Engineer: The target is an anti-anti-sigma factor from Kineosporiaceae, with this sequence: MRLEALPERRNGVRVLRAHGELDVTAAPAVLPGVPDLVADAAAVVLDLSALSFFDSAGVRLVDQLSRECTRSRAPFRVVAPPRTPSRRVLELVGLDALADDDLPAALRAVGGAVGSGGAGGA

The starting binder is a nanobody: QVQLVESGGGLVQAGGSLRLSCAASGIISSIEFLGWYRQAPGKERELVAGILTDGGRAYYADSVKGRFTISRDNAKNTVYLQMNSLKPEDTAVYYCAAIKNLYTRKMYWGQGTQVTVSS

Predicted complex (target, then binder):
């Protein structure tokens, strides 16, 4: 599994796109770098739309990113299109409130939160 | 191959507390997620609380955060749900679930225990 940082956005929103499969064997290479991935971001979007596999290791990545963003007071959203494996797993473990259907929706959600200084709500 | 037995349900007044227990037996290795789901009449089954077995992190539905606590007995194959500050909307059948694979949704369910919260 690989996280790709998309080109820096002018409003400080960081988009991270996940590729491949995140499983228990890949997680040790990715999870320690999470604090650096969110450092100084105004908001973070994790895009899971390109993943072909998503399990408990993926849940841990989403959870750790969410916790780091809460610590840094940055809005956090996840792109997990309907009926994809990532969306189904997030629903099963109760993290689907973080999920948006596509990248434009996630960008609108964090853009509103960044602009308003934390509007709250999903 | 995994058998789950829930207990601890019952009738309680709003503001009260209940503690649910779920004893797991059988082939319980390689379980990824252990938790509680509930289903109210006319509604779909929803997550209440669960534990990822790798790392032990607990997850909660927003509607129960701060009121419910999930825990696991390391000495037994038992998971507990402490439910405080109960509300009438918590009325449901509560099911224990053992999920061996989140991706394929290979999971086992208990028979359910009724929780009824009167106003």

How does it sit on the target?

Analyst: All the structures and binding effects here are computed rather than measured, and numbering runs sequentially along each chain, without an antibody scheme. The binder's F33, L47, I99, L102, R105 and M107 gather around L92 and V93 on a target helix, while framework Y37 hydrogen-bonds to the L92 backbone. CDR2 lies against the target's S56, V59, R60, D63 and R67, and Y103 in CDR3 reaches a target loop.

Engineer: What happens with E32K in CDR1 and R57E in CDR2?

Analyst: The modelled interface deteriorates sharply, leaving no reliable pose. The binder's E32 sits near the target's D55, so lysine might relieve a repulsion. But the binder's R57 forms a salt bridge with the target's D63, and glutamate would set acid against acid. That is a plausible cause, though the two charge reversals are not separated.

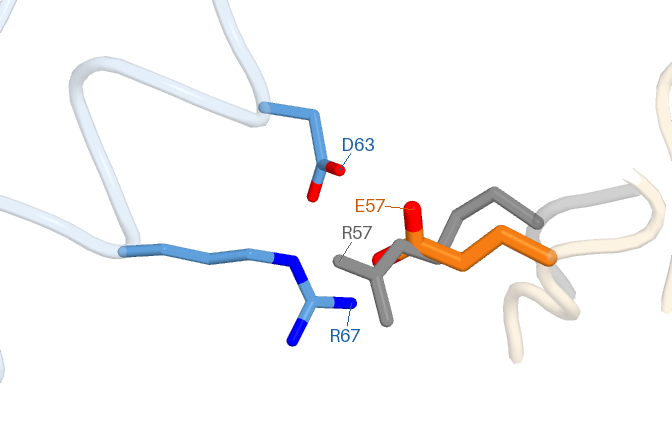
R57E laid onto the earlier pose, with the old side chain gray, the new one orange and the target's D63 and R67 blue. In every panel, a dashed line is a polar contact in that particular model; a bond that most other predictions lack is treated as absent in the text.

Engineer: How about F33A in CDR1 with Y59V in CDR2?

Analyst: The pair is predicted to be very damaging, and the binder cannot be placed with confidence. In the starting design, F33 rests on the target's V93, while Y59 hydrogen-bonds to the target's D63 and touches L95. Replacing both rings with small side chains probably leaves gaps, and valine has no hydroxyl for that bond.

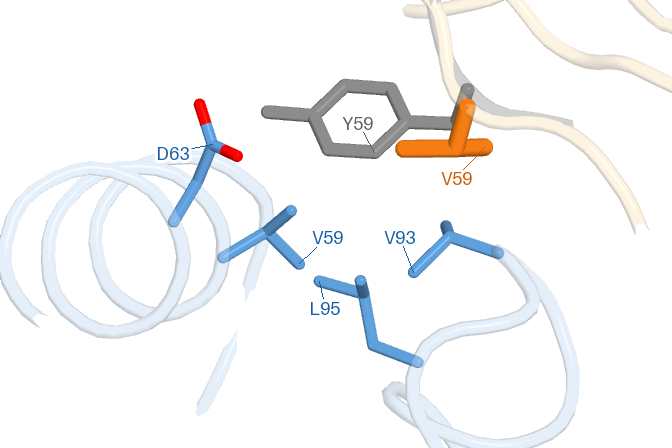
The binder's Y59V laid onto the earlier pose, beside the target's V59, D63, V93 and L95.

Engineer: And Y103L alone, in CDR3?

Analyst: It is predicted to weaken binding greatly. The tyrosine hydrogen-bonds to the backbone of the target's S52 and lies against F53 and P85. With leucine, no dependable pose emerges, which suggests that this site needs the flat ring, its hydrogen bond or both.

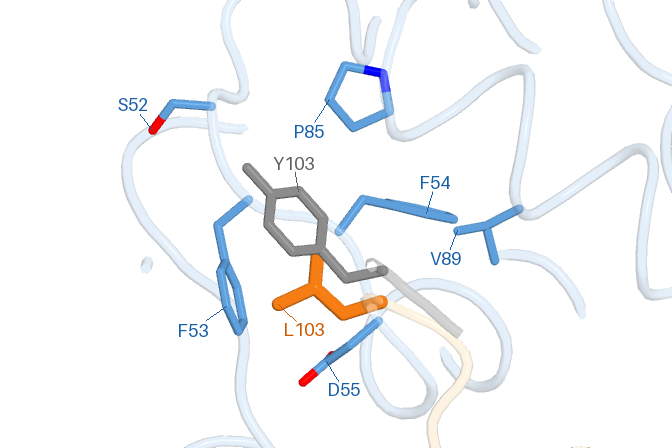
Y103L with the target's S52, F53 and P85.

Engineer: What do D54S and Y59N do in CDR2?

Analyst: The modelled interaction gets weaker. Serine gives up the aspartate's salt bridge to the target's R60 and only grazes that residue. Asparagine keeps contact with the target's L95, but bonds to the V93 backbone instead of D63. Elsewhere, the binder's E32 gains a hydrogen bond to the target's S56, and its L102 loses touch with the target's L92. Either mutation could be responsible.

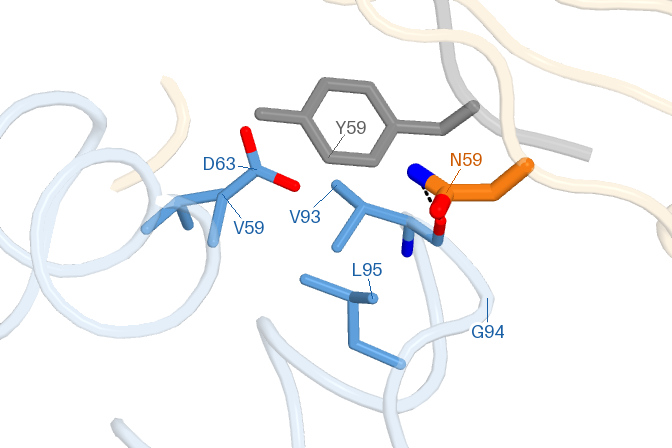
Y59N among the target's V59, D63, V93 and L95.

Engineer: Suppose CDR3 takes I99W, R105E and M107F.

Analyst: That is predicted to be severely harmful. All three original side chains touch the target's L92, and the variant has no trustworthy placement. Two bulky rings may crowd that leucine, while glutamate offers a shorter nonpolar stretch than arginine.

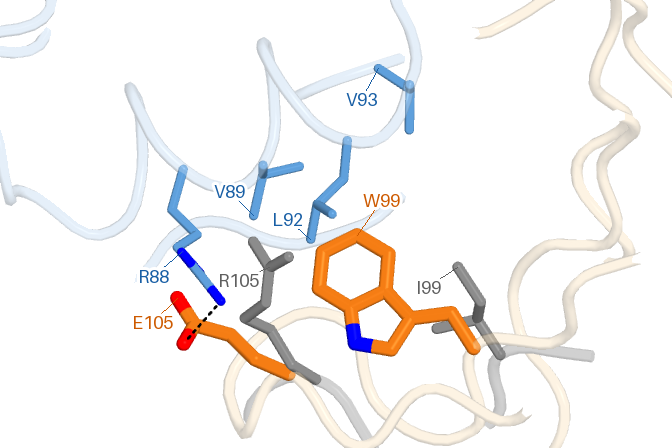
R105E and I99W near the target's R88, V89, L92 and V93.

Engineer: What about K106N, also in CDR3?

Analyst: The modelled interface improves, and this variant becomes the running best. Neither lysine nor asparagine has a lasting contact with the target. The binder's R105 now lies near the target's R88, but two neighbouring positive charges are hardly a benefit, so the contacts do not explain the gain.

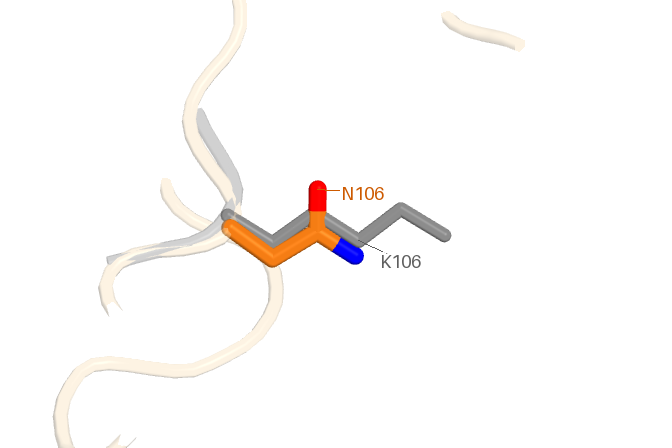
K106N, with no target residue near enough to draw.

Engineer: Keeping K106N, what follows from L52Y and D54E in CDR2 plus L102S in CDR3?

Analyst: The modelled interaction gets much weaker, with no convincing pose. In the running best, L52 touches the target's S56 and V59, and D54 pairs with its R60. The binder's L102 spans the target's D55, S56, V89, L92 and V93. A small polar serine would probably leave that largely hydrophobic site unfilled, although the larger CDR2 side chains may contribute too.

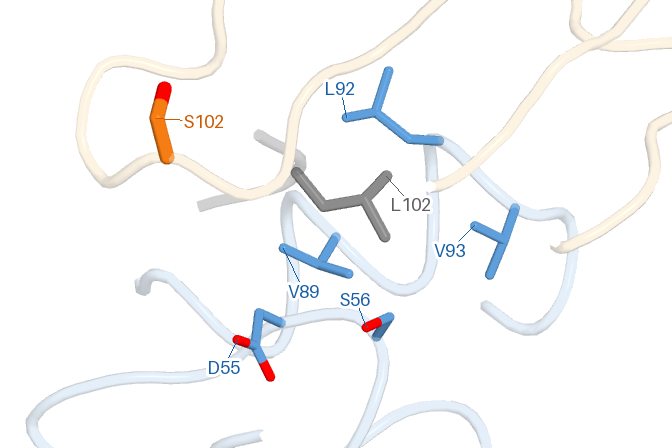
L102S laid onto the earlier pose, with the target's D55, S56, V89, L92 and V93.

Engineer: How does D54S fare alongside I99L and R105Q?

Analyst: The combination is predicted to be highly damaging. Serine trades the salt bridge with the target's R60 for a hydrogen bond. Leucine still meets the target's L92, and glutamine touches both R88 and L92. The binder's L102 loses its L92 contact, hinting at disturbed CDR3 packing, but these modest shifts do not readily explain so large a decline.

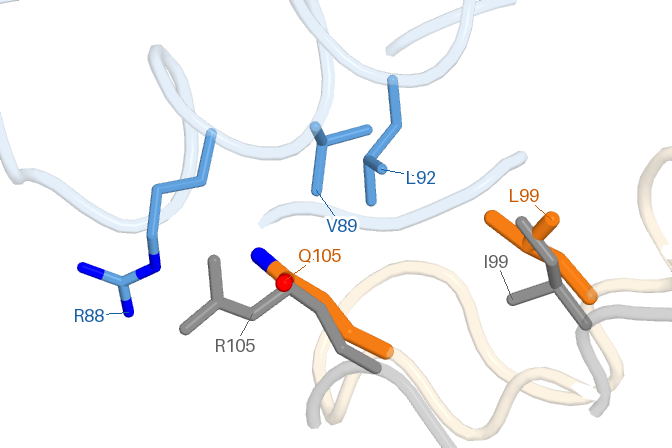
R105Q and I99L beside the target's R88, V89 and L92.

Engineer: And D54Y with R105L?

Analyst: Together they are predicted to weaken binding. Tyrosine spreads over the target's A27, L31, A57 and R60 but cannot form the salt bridge. Leucine removes a positive charge near the target's R88, yet only brushes R88 and L92. The added surface apparently fails to make up for what is lost.

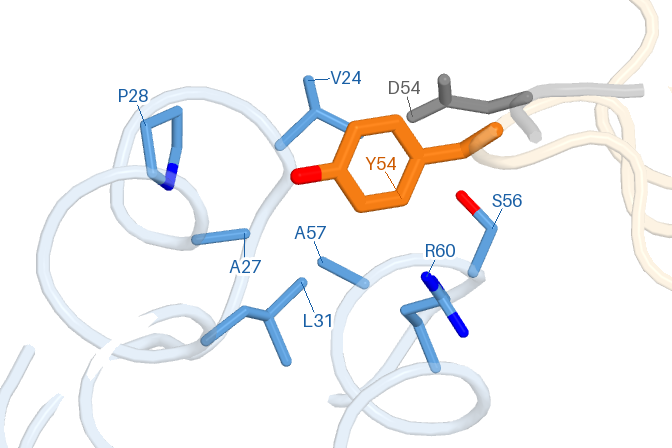
D54Y with the target's A27, L31, A57 and R60.

Engineer: What comes of Y59W in CDR2 and N101S in CDR3?

Analyst: This variant is predicted to be advantageous and becomes the running best. Tryptophan gives up the target's D63, keeps V59 and L95, and both touches V93 and hydrogen-bonds to its backbone. The binder's L47 and L52 also gain contacts with the target's G94 and R60, respectively. An indole, with its broad face and NH donor, may suit this patch. Binder position 101 makes no stable contact either way, but its share of the gain is unknown.

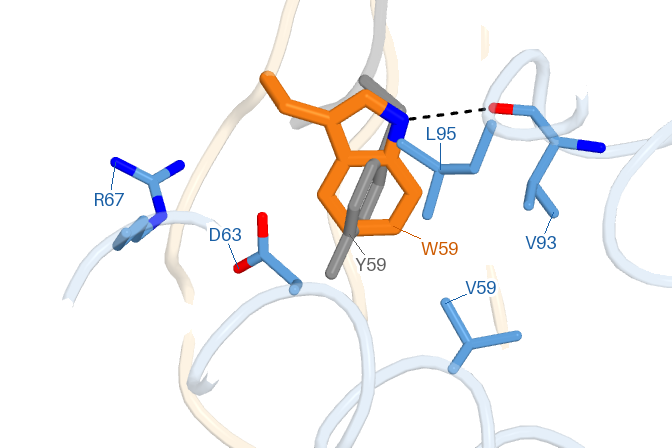
Y59W among the target's V59, D63, V93 and L95.

Engineer: With those two carried forward, what does I31V do in CDR1?

Analyst: It is predicted to be harmless, with essentially no change, so the running best keeps isoleucine. Neither residue consistently touches the target, which may be why trimming one carbon matters so little.

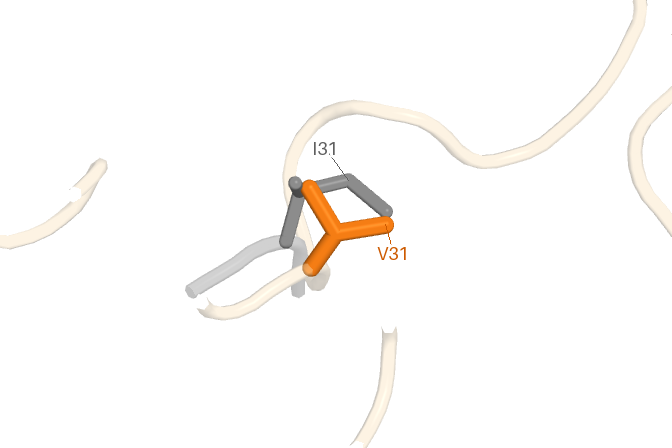
I31V, with no target residue within drawing range.

Engineer: How about E32R and F33L in CDR1, with I99T in CDR3?

Analyst: The modelled interface deteriorates badly, and the pose becomes uncertain. The original residues touch the target's S56, V93 and L92, respectively. Arginine looks complementary to the target's D55, but its bulk may not fit, and leucine and threonine would offer the helix less hydrophobic surface.

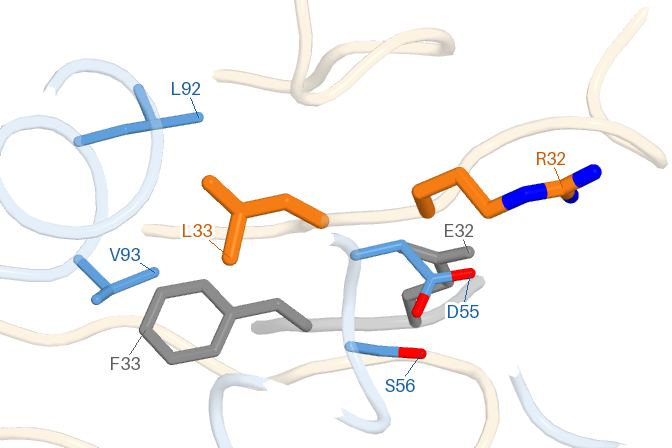
E32R and F33L near the target's D55, S56, L92 and V93.

Engineer: What does M107S do by itself?

Analyst: It is predicted to be harmful. Methionine reaches from CDR3 to the target's L92, whereas serine holds no steady contact. As the only mutation, it suggests that a long nonpolar side chain is useful here.

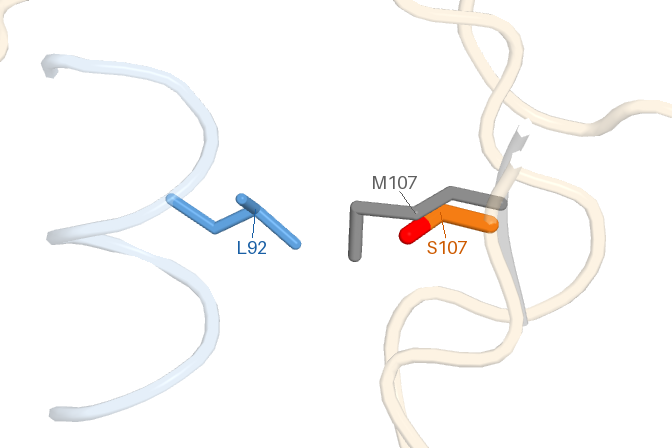
M107S beside the target's L92.

Engineer: And A58D and W59I in CDR2, combined with R105I?

Analyst: The modelled interaction gets far weaker. The backbone hydrogen bond between the binder's A58 and the target's R67 disappears. Isoleucine at 59 retains only the target's L95, losing V59 and V93, and isoleucine at 105 scarcely reaches the target's R88 and L92. Contact thins at all three sites, so the losses may add up.

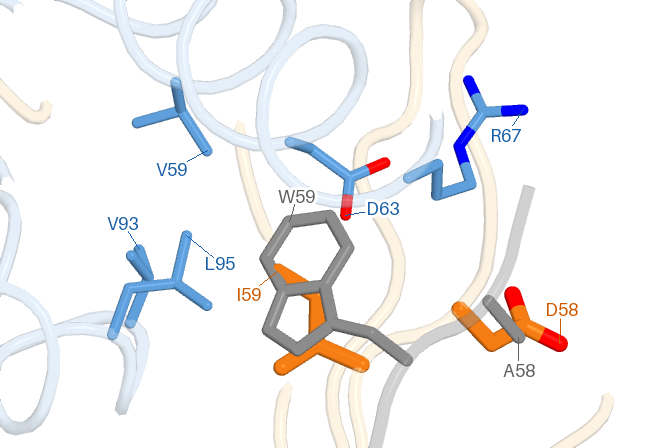
W59I and A58D with the target's V59, D63, R67, V93 and L95.

Engineer: What if W59I comes with E32G and F33Y instead?

Analyst: That is predicted to weaken binding drastically, and no credible pose remains. Glycine removes the side chain that meets the target's S56, and tyrosine brings a hydroxyl toward its nonpolar V93. Isoleucine lacks tryptophan's ring and hydrogen-bond donor. Any of these could matter.

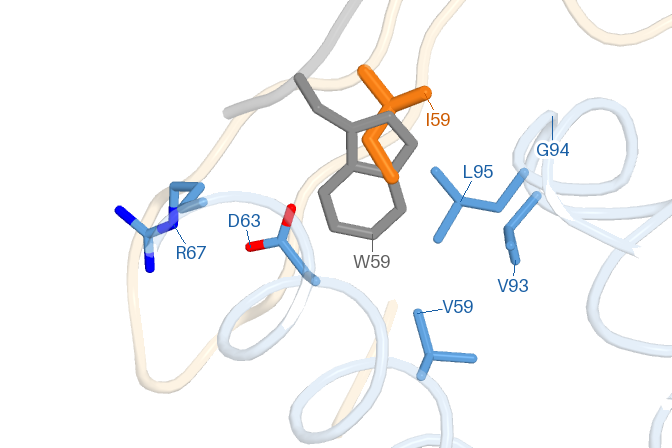
W59I near the target's V59, D63, V93, G94 and L95.

Engineer: What about D54S, G55S and W59Y, all in CDR2?

Analyst: They are predicted to strengthen binding, giving a new running best. The binder's S54 loses the salt bridge and backbone hydrogen bond to the target's R60, but S55 now rests against that arginine, which glycine hardly touches. The restored Y59 regains its hydrogen bond to the target's D63 and keeps L95, while giving up V59 and V93. The binder's L47 also loses the target's G94. The new serine contact may compensate for the lost bridge, but no variant isolates it.

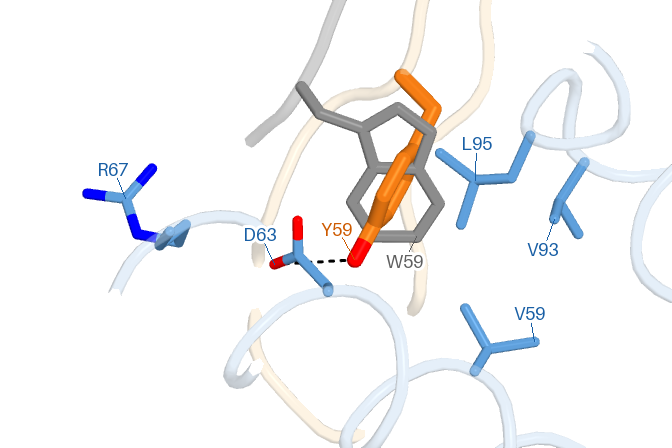
W59Y among the target's V59, D63, V93 and L95.

Engineer: Which design is best overall?

Analyst: That one, which carries D54S, G55S, N101S and K106N relative to the start. Its interface is modelled with confidence, and it is predicted to bind far better than the starting design. Its sequence is: QVQLVESGGGLVQAGGSLRLSCAASGIISSIEFLGWYRQAPGKERELVAGILTSSGRAYYADSVKGRFTISRDNAKNTVYLQMNSLKPEDTAVYYCAAIKSLYTRNMYWGQGTQVTVSS

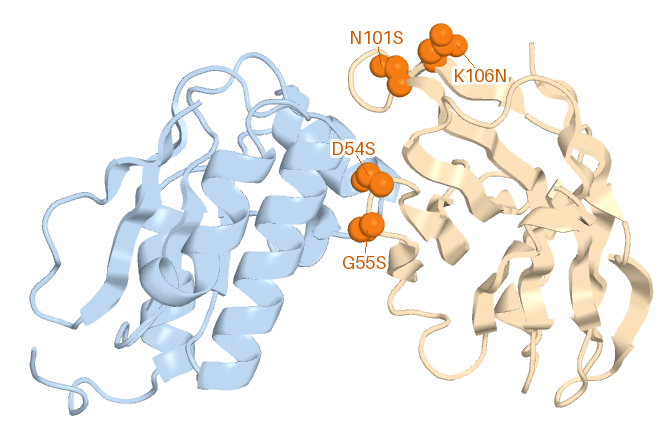
The whole final complex, with the target pale blue, the binder pale orange and side chains that differ from the start as orange spheres.

Engineer: So what does this target want from a binder?

Analyst: The predictions favor hydrophobic cover over the target's L92 and V93, supplied by the binder's F33, L47, I99, L102, M107 and the long stem of R105, with Y37 bonding to the backbone. They favor tyrosine at binder position 103 for the target loop, and an aromatic hydrogen-bond donor, tyrosine or tryptophan, at 59. In CDR2, the best design keeps R57 paired with the target's D63 and meets its R60 with L52 and S55, so the salt bridge from position 54 is dispensable in that setting.

They disfavor shrinking the binder's rings at 33, 59 and 103, reshaping the cluster around the target's L92, and reversing the charges at binder positions 32 and 57 together. The evidence is most direct for keeping Y103 and M107, since the other warnings come from combined mutations.